# Editing a nanobody against the RimM PRC barrel

The target was the PRC barrel domain of ribosome maturation factor RimM from Synechocystis sp. The site spanned a short helix, several strands and neighbouring loops.

Target sequence: PGEFHVTDLLGLIVYDHDNGDRLGIVTDFYSAGNDLLGITLDKNPDKEVLVPFVEAIVPTVELAEQRLEIKTIPGL

Starting nanobody: QLQLVESGGGLVQAGGSMRLSCAASGTISNLVVGWHRQAPGKQRELVAKILRNAGVYDDSVKGRFTISRDNTKNTVYLQMNSLKVEDTAVYYCAAREPGLSEYDYWGQGTQVTVSS

Folding the sequences together gives this model.
């Protein structure tokens, strides 16, 4: 029921779940054993961070609004 | 092989506006497309990139530049407003598949010169 097609996730705007700030966009997705979102952060557009695509880290995905939310951890 | 052709560059006075176009020989709707620039003696730097309709911008251009696309024309645009002399560079359009770190397709570049 919570299954998402990979192409639906690319291009979504990423927001901080706790404060609502826009953080970046989903530019990559890796599915080799574990699912990882590749996020290009607004703060450093030359770099991509990998975020586990699990409910604990990505609690909200809203395809109709073209957005998702992540729980940031120290070092992001 | 996908080919990218930039156009729209030229000479413009500081404070002016210019729109660059990147025409692709094929479908780019699911590619990451970026505008990069290289000033003389400087390393090439990413200015803005877009995937679908979501864009990310270098801090030096936020609020002044807008990246957009028209998938019916396989074209990506860079609208440049409030241009500064520091924006003078050769601007390159590049594209990559999502999931790759390097851009595989590059245009030949278009010169943008901003005069004071």
């Amino acid at each position: 029921p919570g299954e998402f097609h990979v192409t639906d996730l690319l291009g979504l705007i990423v927001y901080d779940h706790d404060n609502g700030d826009r953080l970046g966009i989903v530019t990559d997705f890796y599915s080799a054993g574990n699912d990882l979102l590749g996020i290009t952060l607004d703060k450093n557009p030359d770099k991509e961070v990998l975020v586990p695509f699990v409910e604990a880290i990505v609690p909200t995905v809203e395809l109709a609004e073209q957005r998702l939310e992540i729980k940031t951890i120290p070092g992001l | 092989q996908l080919q990218l052709v930039e156009s729209g560059g030229g000479l413009v006075q500081a404070g002016g506006s210019m729109r660059l176009s990147c025409a692709a020989s094929g479908t780019i709707s699911n590619l990451v497309v970026g505008w990069h620039r290289q000033a003389p003696g400087k390393q090439r730097e990413l200015v803005a990139k877009i995937l679908r309709n979501a864009g990310v911008y270098d801090d030096s251009v936020k609020g002044r530049f807008t990246i957009s696309r028209d998938n019916t024309k396989n074209t990506v645009y860079l609208q440049m407003n409030s241009l500064k002399v520091e924006d003078t560079a050769v601007y390159y359009c590049a594209a990559r598949e999502p999931g790759l770190s390097e851009y595989d397709y590059w245009g030949q570049g278009t010169q943008v010169t901003v005069s004071s």

Numbering runs sequentially along each chain, not by an antibody scheme. Each candidate was made from the best design so far, the incumbent, and compared with it. All structures and binding effects came from computation rather than measurement.

## CDR2 and CDR3 along the barrel

The first candidate changed A to L at position 54 and P to D at position 98. A54, in CDR2, had rested on target I25, and P98, in CDR3, on target L10. With these edits, predicted binding suffered. No reliable pose emerged, so crowding by leucine and a charge beside a hydrophobic residue both remained possible causes.

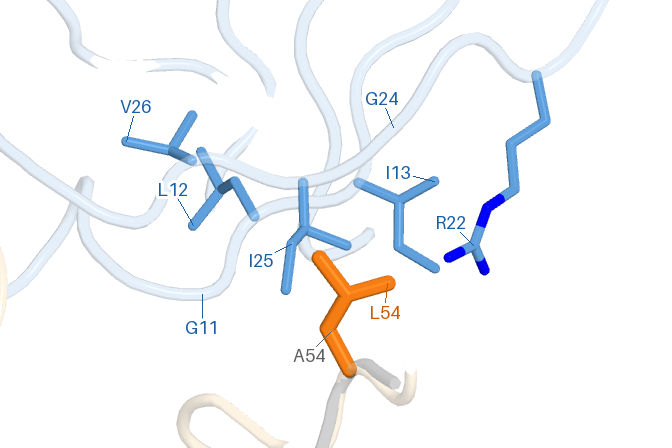
A to L at position 54, overlaid on the earlier pose near target I13, R22 and I25, with the old side chain gray, the new orange and target residues blue. Throughout, dashed lines are the polar contacts of just the one model drawn; some don't hold up in repeat predictions, and the text doesn't count them.

Next came R to Q at position 52, where arginine had hydrogen-bonded to the backbone of target T7 and L10. The candidate was predicted to be affinity-lowering, and its placement was uncertain. Neutral glutamine may have been a poorer partner for backbone carbonyls at the helix end.

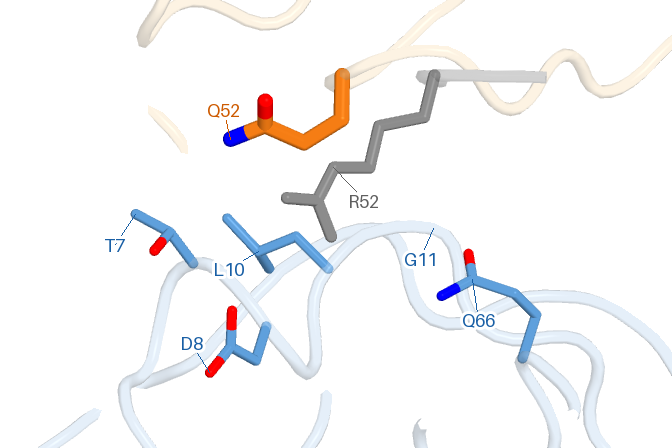
R to Q at position 52, near target T7 and L10.

In CDR3, G to Y at position 99 accompanied L to H at position 100. The glycine backbone had hydrogen-bonded to target D28, which the leucine only grazed. Against the incumbent, modelled binding was judged worse. The pose was unresolved; perhaps the loop needed glycine's flexibility, though neither edit was tested alone.

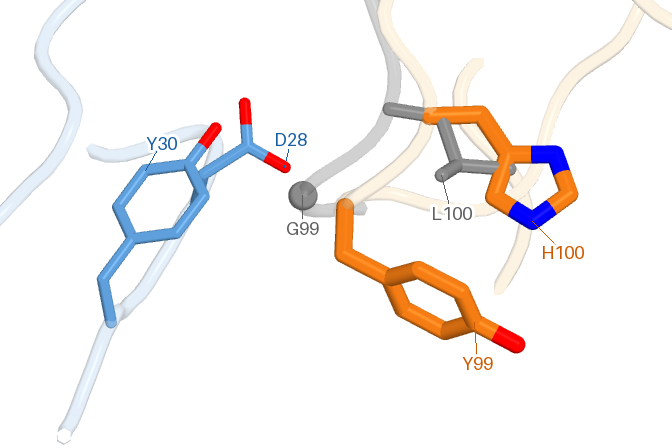
G to Y at position 99 and L to H at position 100, near target D28 and Y30.

The binder was then altered by E to G at position 102, which had no lasting target contact. Its predicted grip stayed about as it was, and the incumbent remained. Glycine was equally uninvolved, which probably explained the tolerance, although binder L46 gained packing against target D46.

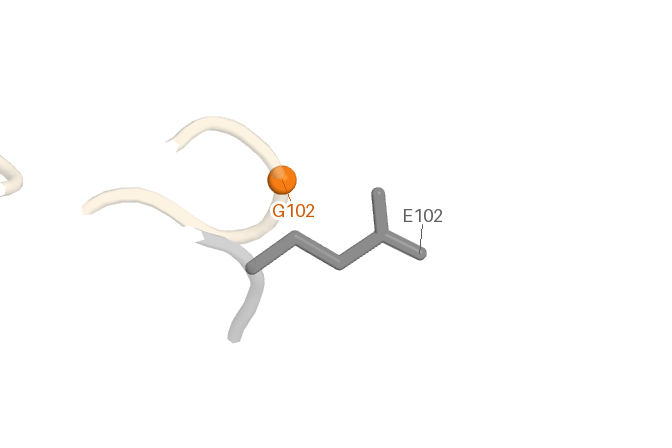
E to G at position 102, with the old binder overlaid on the new pose.

## CDR2 and its surroundings

Y to D at position 57 was paired with S to K at position 101. The tyrosine had brushed target D42 and P45, while the serine had no steady partner. Swapped into the incumbent, the pair boosted predicted binding and was carried forward. D57 made a backbone-to-backbone hydrogen bond with target K43, and K101 remained unengaged. Binder K49 and D58 gained packing on target P45, and binder L46 on target D46. Meanwhile binder V56 left target T40, and binder K62 lost its bond to target D42. The binder seemed to have resettled against this target loop.

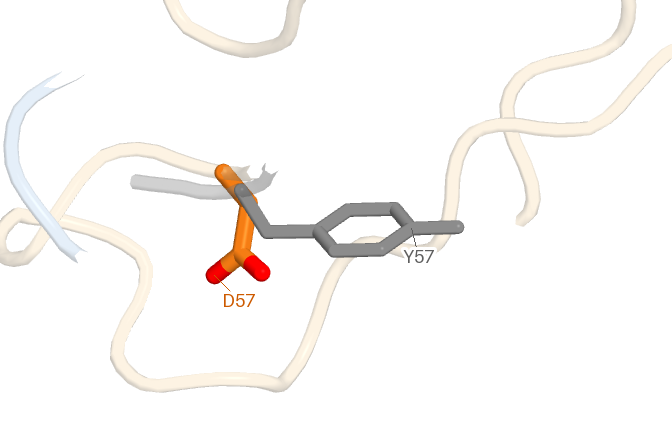
Y to D at position 57.

R to L at position 52 replaced the side chain bonding to the backbone of target T7 and L10. Following this edit, computed binding was sharply reduced, with no dependable pose. Leucine's side chain cannot donate hydrogen bonds, a likely reason.

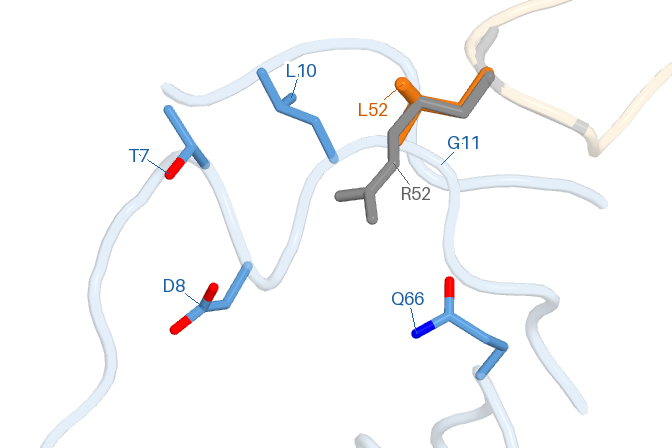
R to L at position 52, near target T7 and L10.

Another candidate combined K to F at position 49 with P to S at position 98. The lysine had packed against target T40 and P45, hydrogen-bonding to the former and to the latter's backbone; the proline lay on target L10. Here predicted binding suffered badly, and the complex could not be placed with confidence. Phenylalanine could not supply lysine's hydrogen bonds, but this pairing left the blame unassigned.

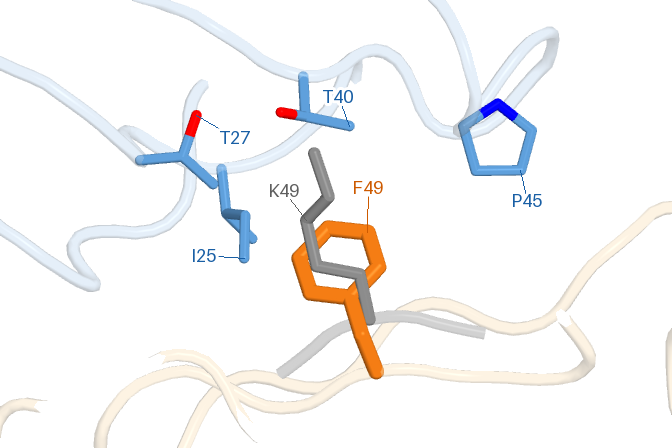
K to F at position 49, near target T40 and P45.

D to E at position 58 lengthened a residue lying against target P45. This candidate was classed as strongly affinity-lowering in the prediction and gave no trustworthy pose. Since charge was conserved, side-chain length or local geometry probably mattered.

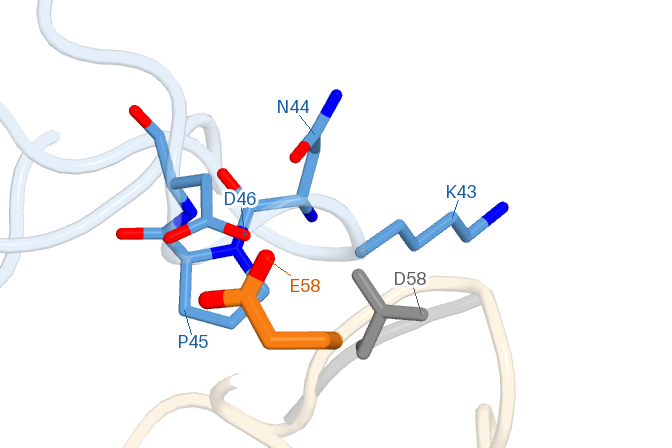
D to E at position 58, overlaid on the earlier pose near target K43, N44 and P45.

D to Y at position 57 restored tyrosine where the backbone had bonded to target K43. Compared with the incumbent, predicted binding was judged far worse, and the pose became uncertain. Because K101 stayed in place, this isolated aspartate as important to the earlier gain.

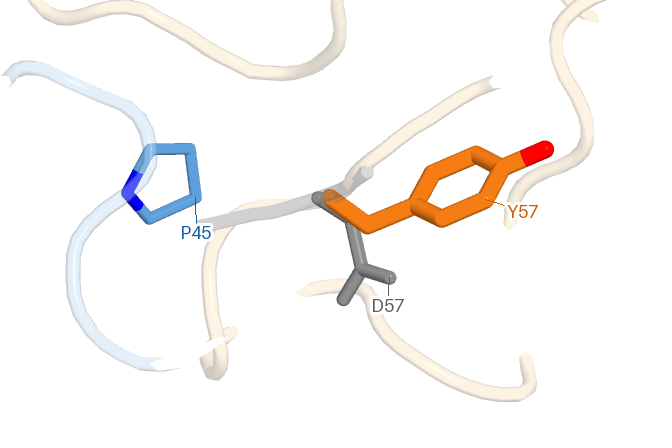
D to Y at position 57, near target P45.

V to I at position 56 enlarged a side chain nestled among target I25, D42 and P45. The modelled grip was greatly loosened, leaving no clear arrangement. The space may have been too snug for an extra carbon.

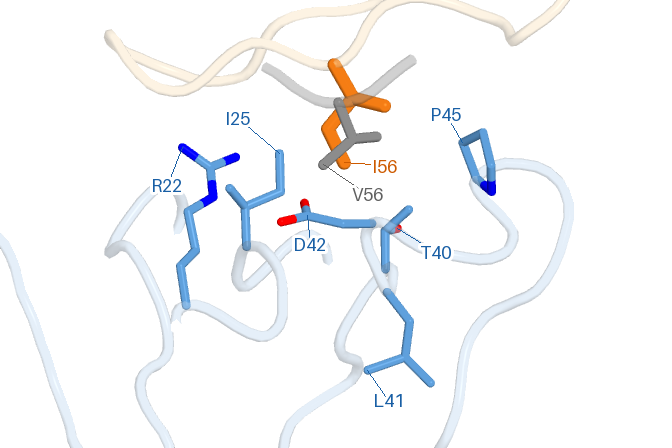
V to I at position 56, near target I25, D42 and P45.

## The target's strands and adjoining loops

L to I at position 100 changed a residue that only skimmed target D28. Introduced into the incumbent, it boosted predicted binding and was kept. Isoleucine touched that aspartate just as lightly, so the contacts did not explain the gain.

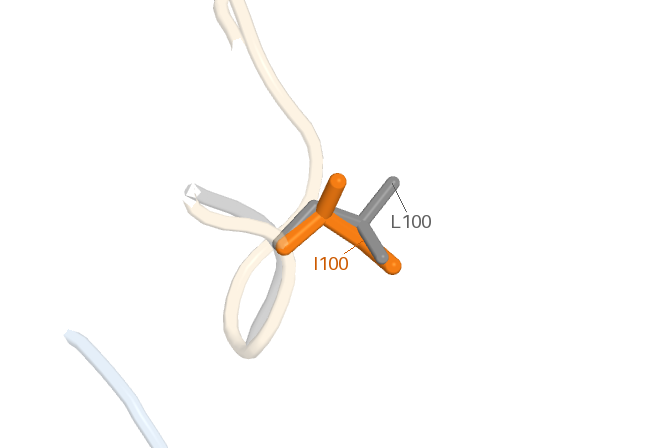
L to I at position 100.

D to Y at position 57 was tried on this new background, where aspartate lightly touched target D42, K43 and P45. After the edit, computed binding was greatly reduced. No convincing pose formed. Aspartate's advantage may have lain in local shape or charge more than in any single bond.

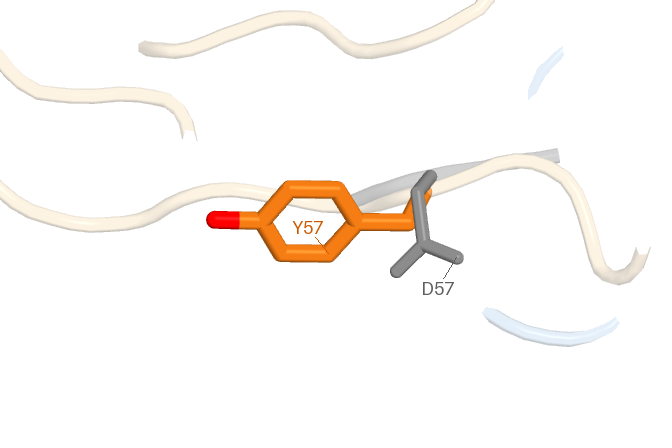
D to Y at position 57.

G to V at position 55 came with D to E at position 57. The glycine backbone had bonded to target R22, and the aspartate had grazed target D42, K43 and P45. For this pair, predicted binding suffered heavily. V55 kept the bond, E57 brushed only target D42, and binder A54 gained packing on target G11. However, binder K49 lost its packing on target P45, and binder D59 its backbone bond with target K43. Either edit might have eased the binder off that loop.

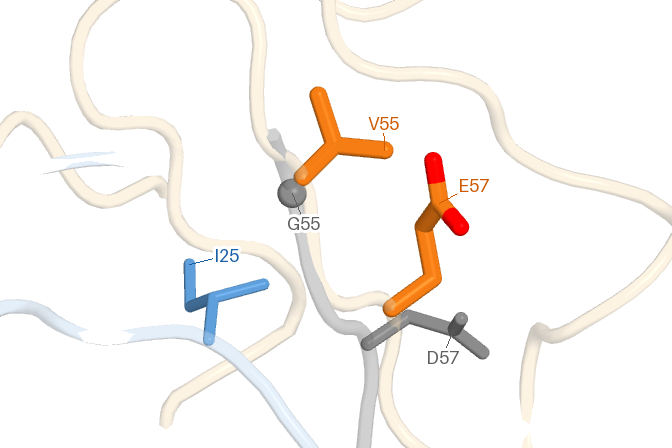
G to V at position 55 and D to E at position 57, near target I25.

R to E at position 96 reversed the charge of a residue salt-bridged to target D28. The candidate was predicted to be severely affinity-lowering. Its pose was unreliable, but repulsion between the carboxylates was a plausible cause.

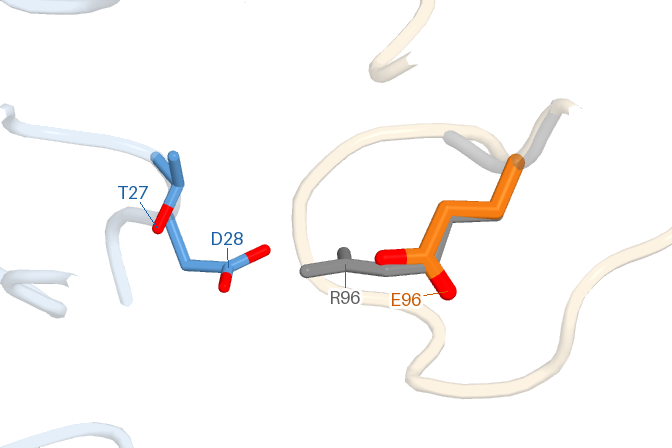
R to E at position 96, near target T27 and D28.

V to A at position 56 trimmed the side chain touching target I25, D42 and P45. Set against the incumbent, its modelled binding was judged much worse, without a settled pose. Alanine probably underfilled the space; together with the isoleucine result, this suggested a narrow size preference.

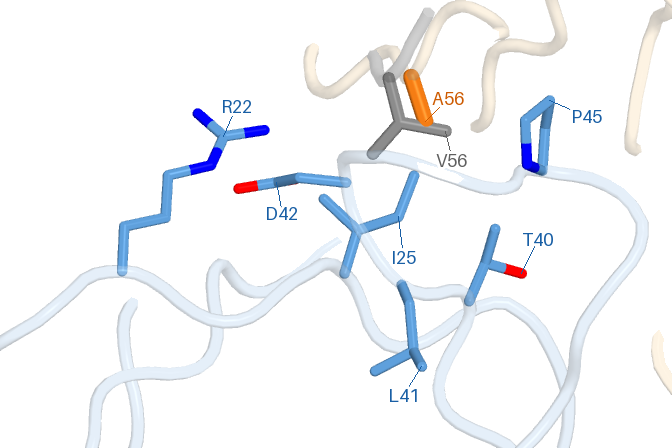
V to A at position 56, near target I25, D42 and P45.

The binder next received G to Y at position 55 and P to F at position 98, replacing residues that had bonded to target R22 and rested on target L10, respectively. Its predicted grip was much loosened. No credible pose showed why, though either aromatic ring could have crowded the interface.

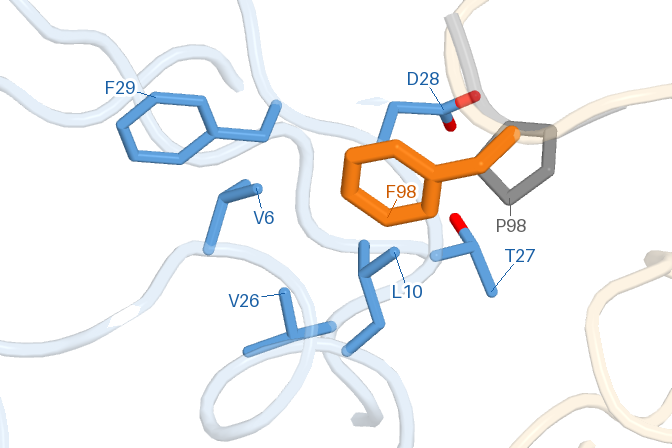
P to F at position 98, overlaid on the earlier pose near target L10, T27 and D28.

## Around target L10

R to K at position 52 retained the positive charge that met the backbone of target T7 and L10. Following this edit, predicted binding was enhanced, and the candidate became the incumbent. Lysine preserved those hydrogen bonds and added packing on target L10. Given the glutamine and leucine results, the site appeared to favor a cation, with lysine's smaller head fitting better.

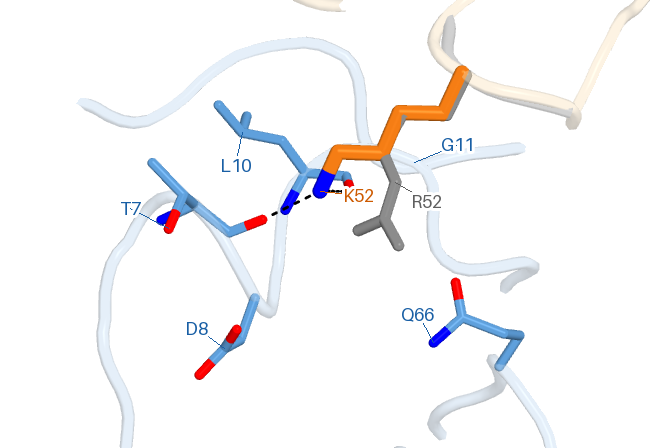
R to K at position 52, near target T7, D8 and L10.

P to S at position 98 was joined by D to A at position 104. Proline had leaned on target L10, while aspartate had no stable contact. With these edits, predicted binding improved, and both were retained. S98 kept the packing and added a hydrogen bond to the backbone of target T27; A104 remained unengaged. The new bond was a plausible contributor, though the edits were not separated. Serine's acceptance here also pointed to phenylalanine at position 49 as the likelier problem earlier.

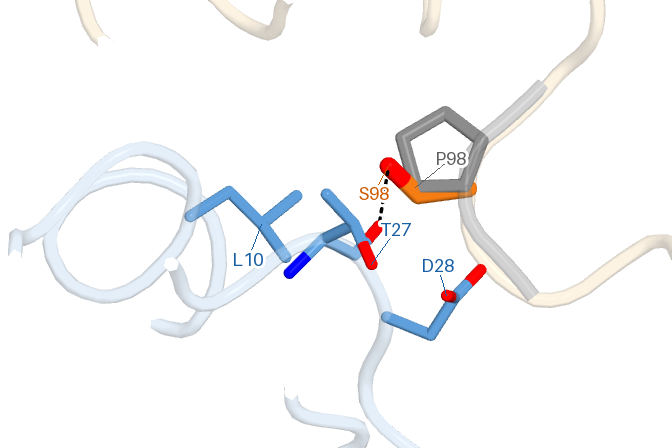
P to S at position 98, near target L10, T27 and D28.

K to R at position 52 and D to Y at position 57 together restored starting residues. Lysine had bonded to target T7 and L10 and packed on the latter, while aspartate shared a backbone bond with target K43. The candidate was computed to be strongly affinity-lowering. R52 kept the hydrogen bonds without the packing, and Y57 merely brushed target D42 and P45. Binder K62 regained its bond to target D42, but binder K49 and D58 lost packing on target P45, and binder D59 lost its bond to target K43. Both reversions probably contributed, consistent with the single-edit comparisons.

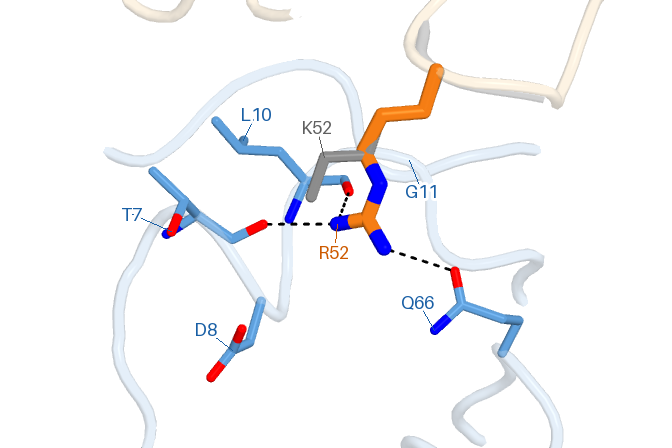
K to R at position 52, near target T7 and L10.

## The whole interface

The best design carried K52, D57, S98, I100, K101 and A104. It was predicted to bind far better than the start, with moderate confidence in its modelled interface.

Final sequence: QLQLVESGGGLVQAGGSMRLSCAASGTISNLVVGWHRQAPGKQRELVAKILKNAGVDDDSVKGRFTISRDNTKNTVYLQMNSLKVEDTAVYYCAARESGIKEYAYWGQGTQVTVSS

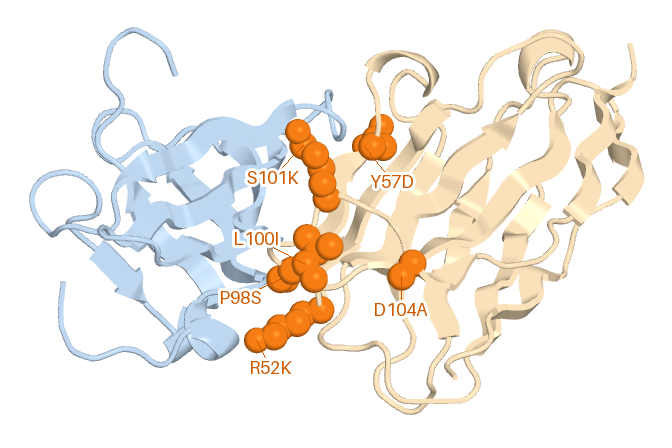
The final complex, with the target pale blue, the binder pale orange and side chains differing from the start as orange spheres.

The predictions favored an interface carried largely by CDR2. They preferred lysine at binder position 52 for the backbone of target T7 and L10, valine at 56 against target I25 and P45, and short aspartates at 57 and 58 beside the target loop containing K43. Binder K49 and the backbones of G55 and D59 supplied hydrogen bonds, while binder L46, L51 and A54 added packing.

In CDR3, they favored positive R96 and the backbone of G99 facing target D28, a small residue such as serine at 98, and isoleucine at 100. They disfavored neutral replacements at 52, resizing 56, tyrosine at 57, lengthening 58 and a negative charge at 96. Aromatic residues at 49, 55, 98 and 99 also looked risky, although that evidence came only from paired edits.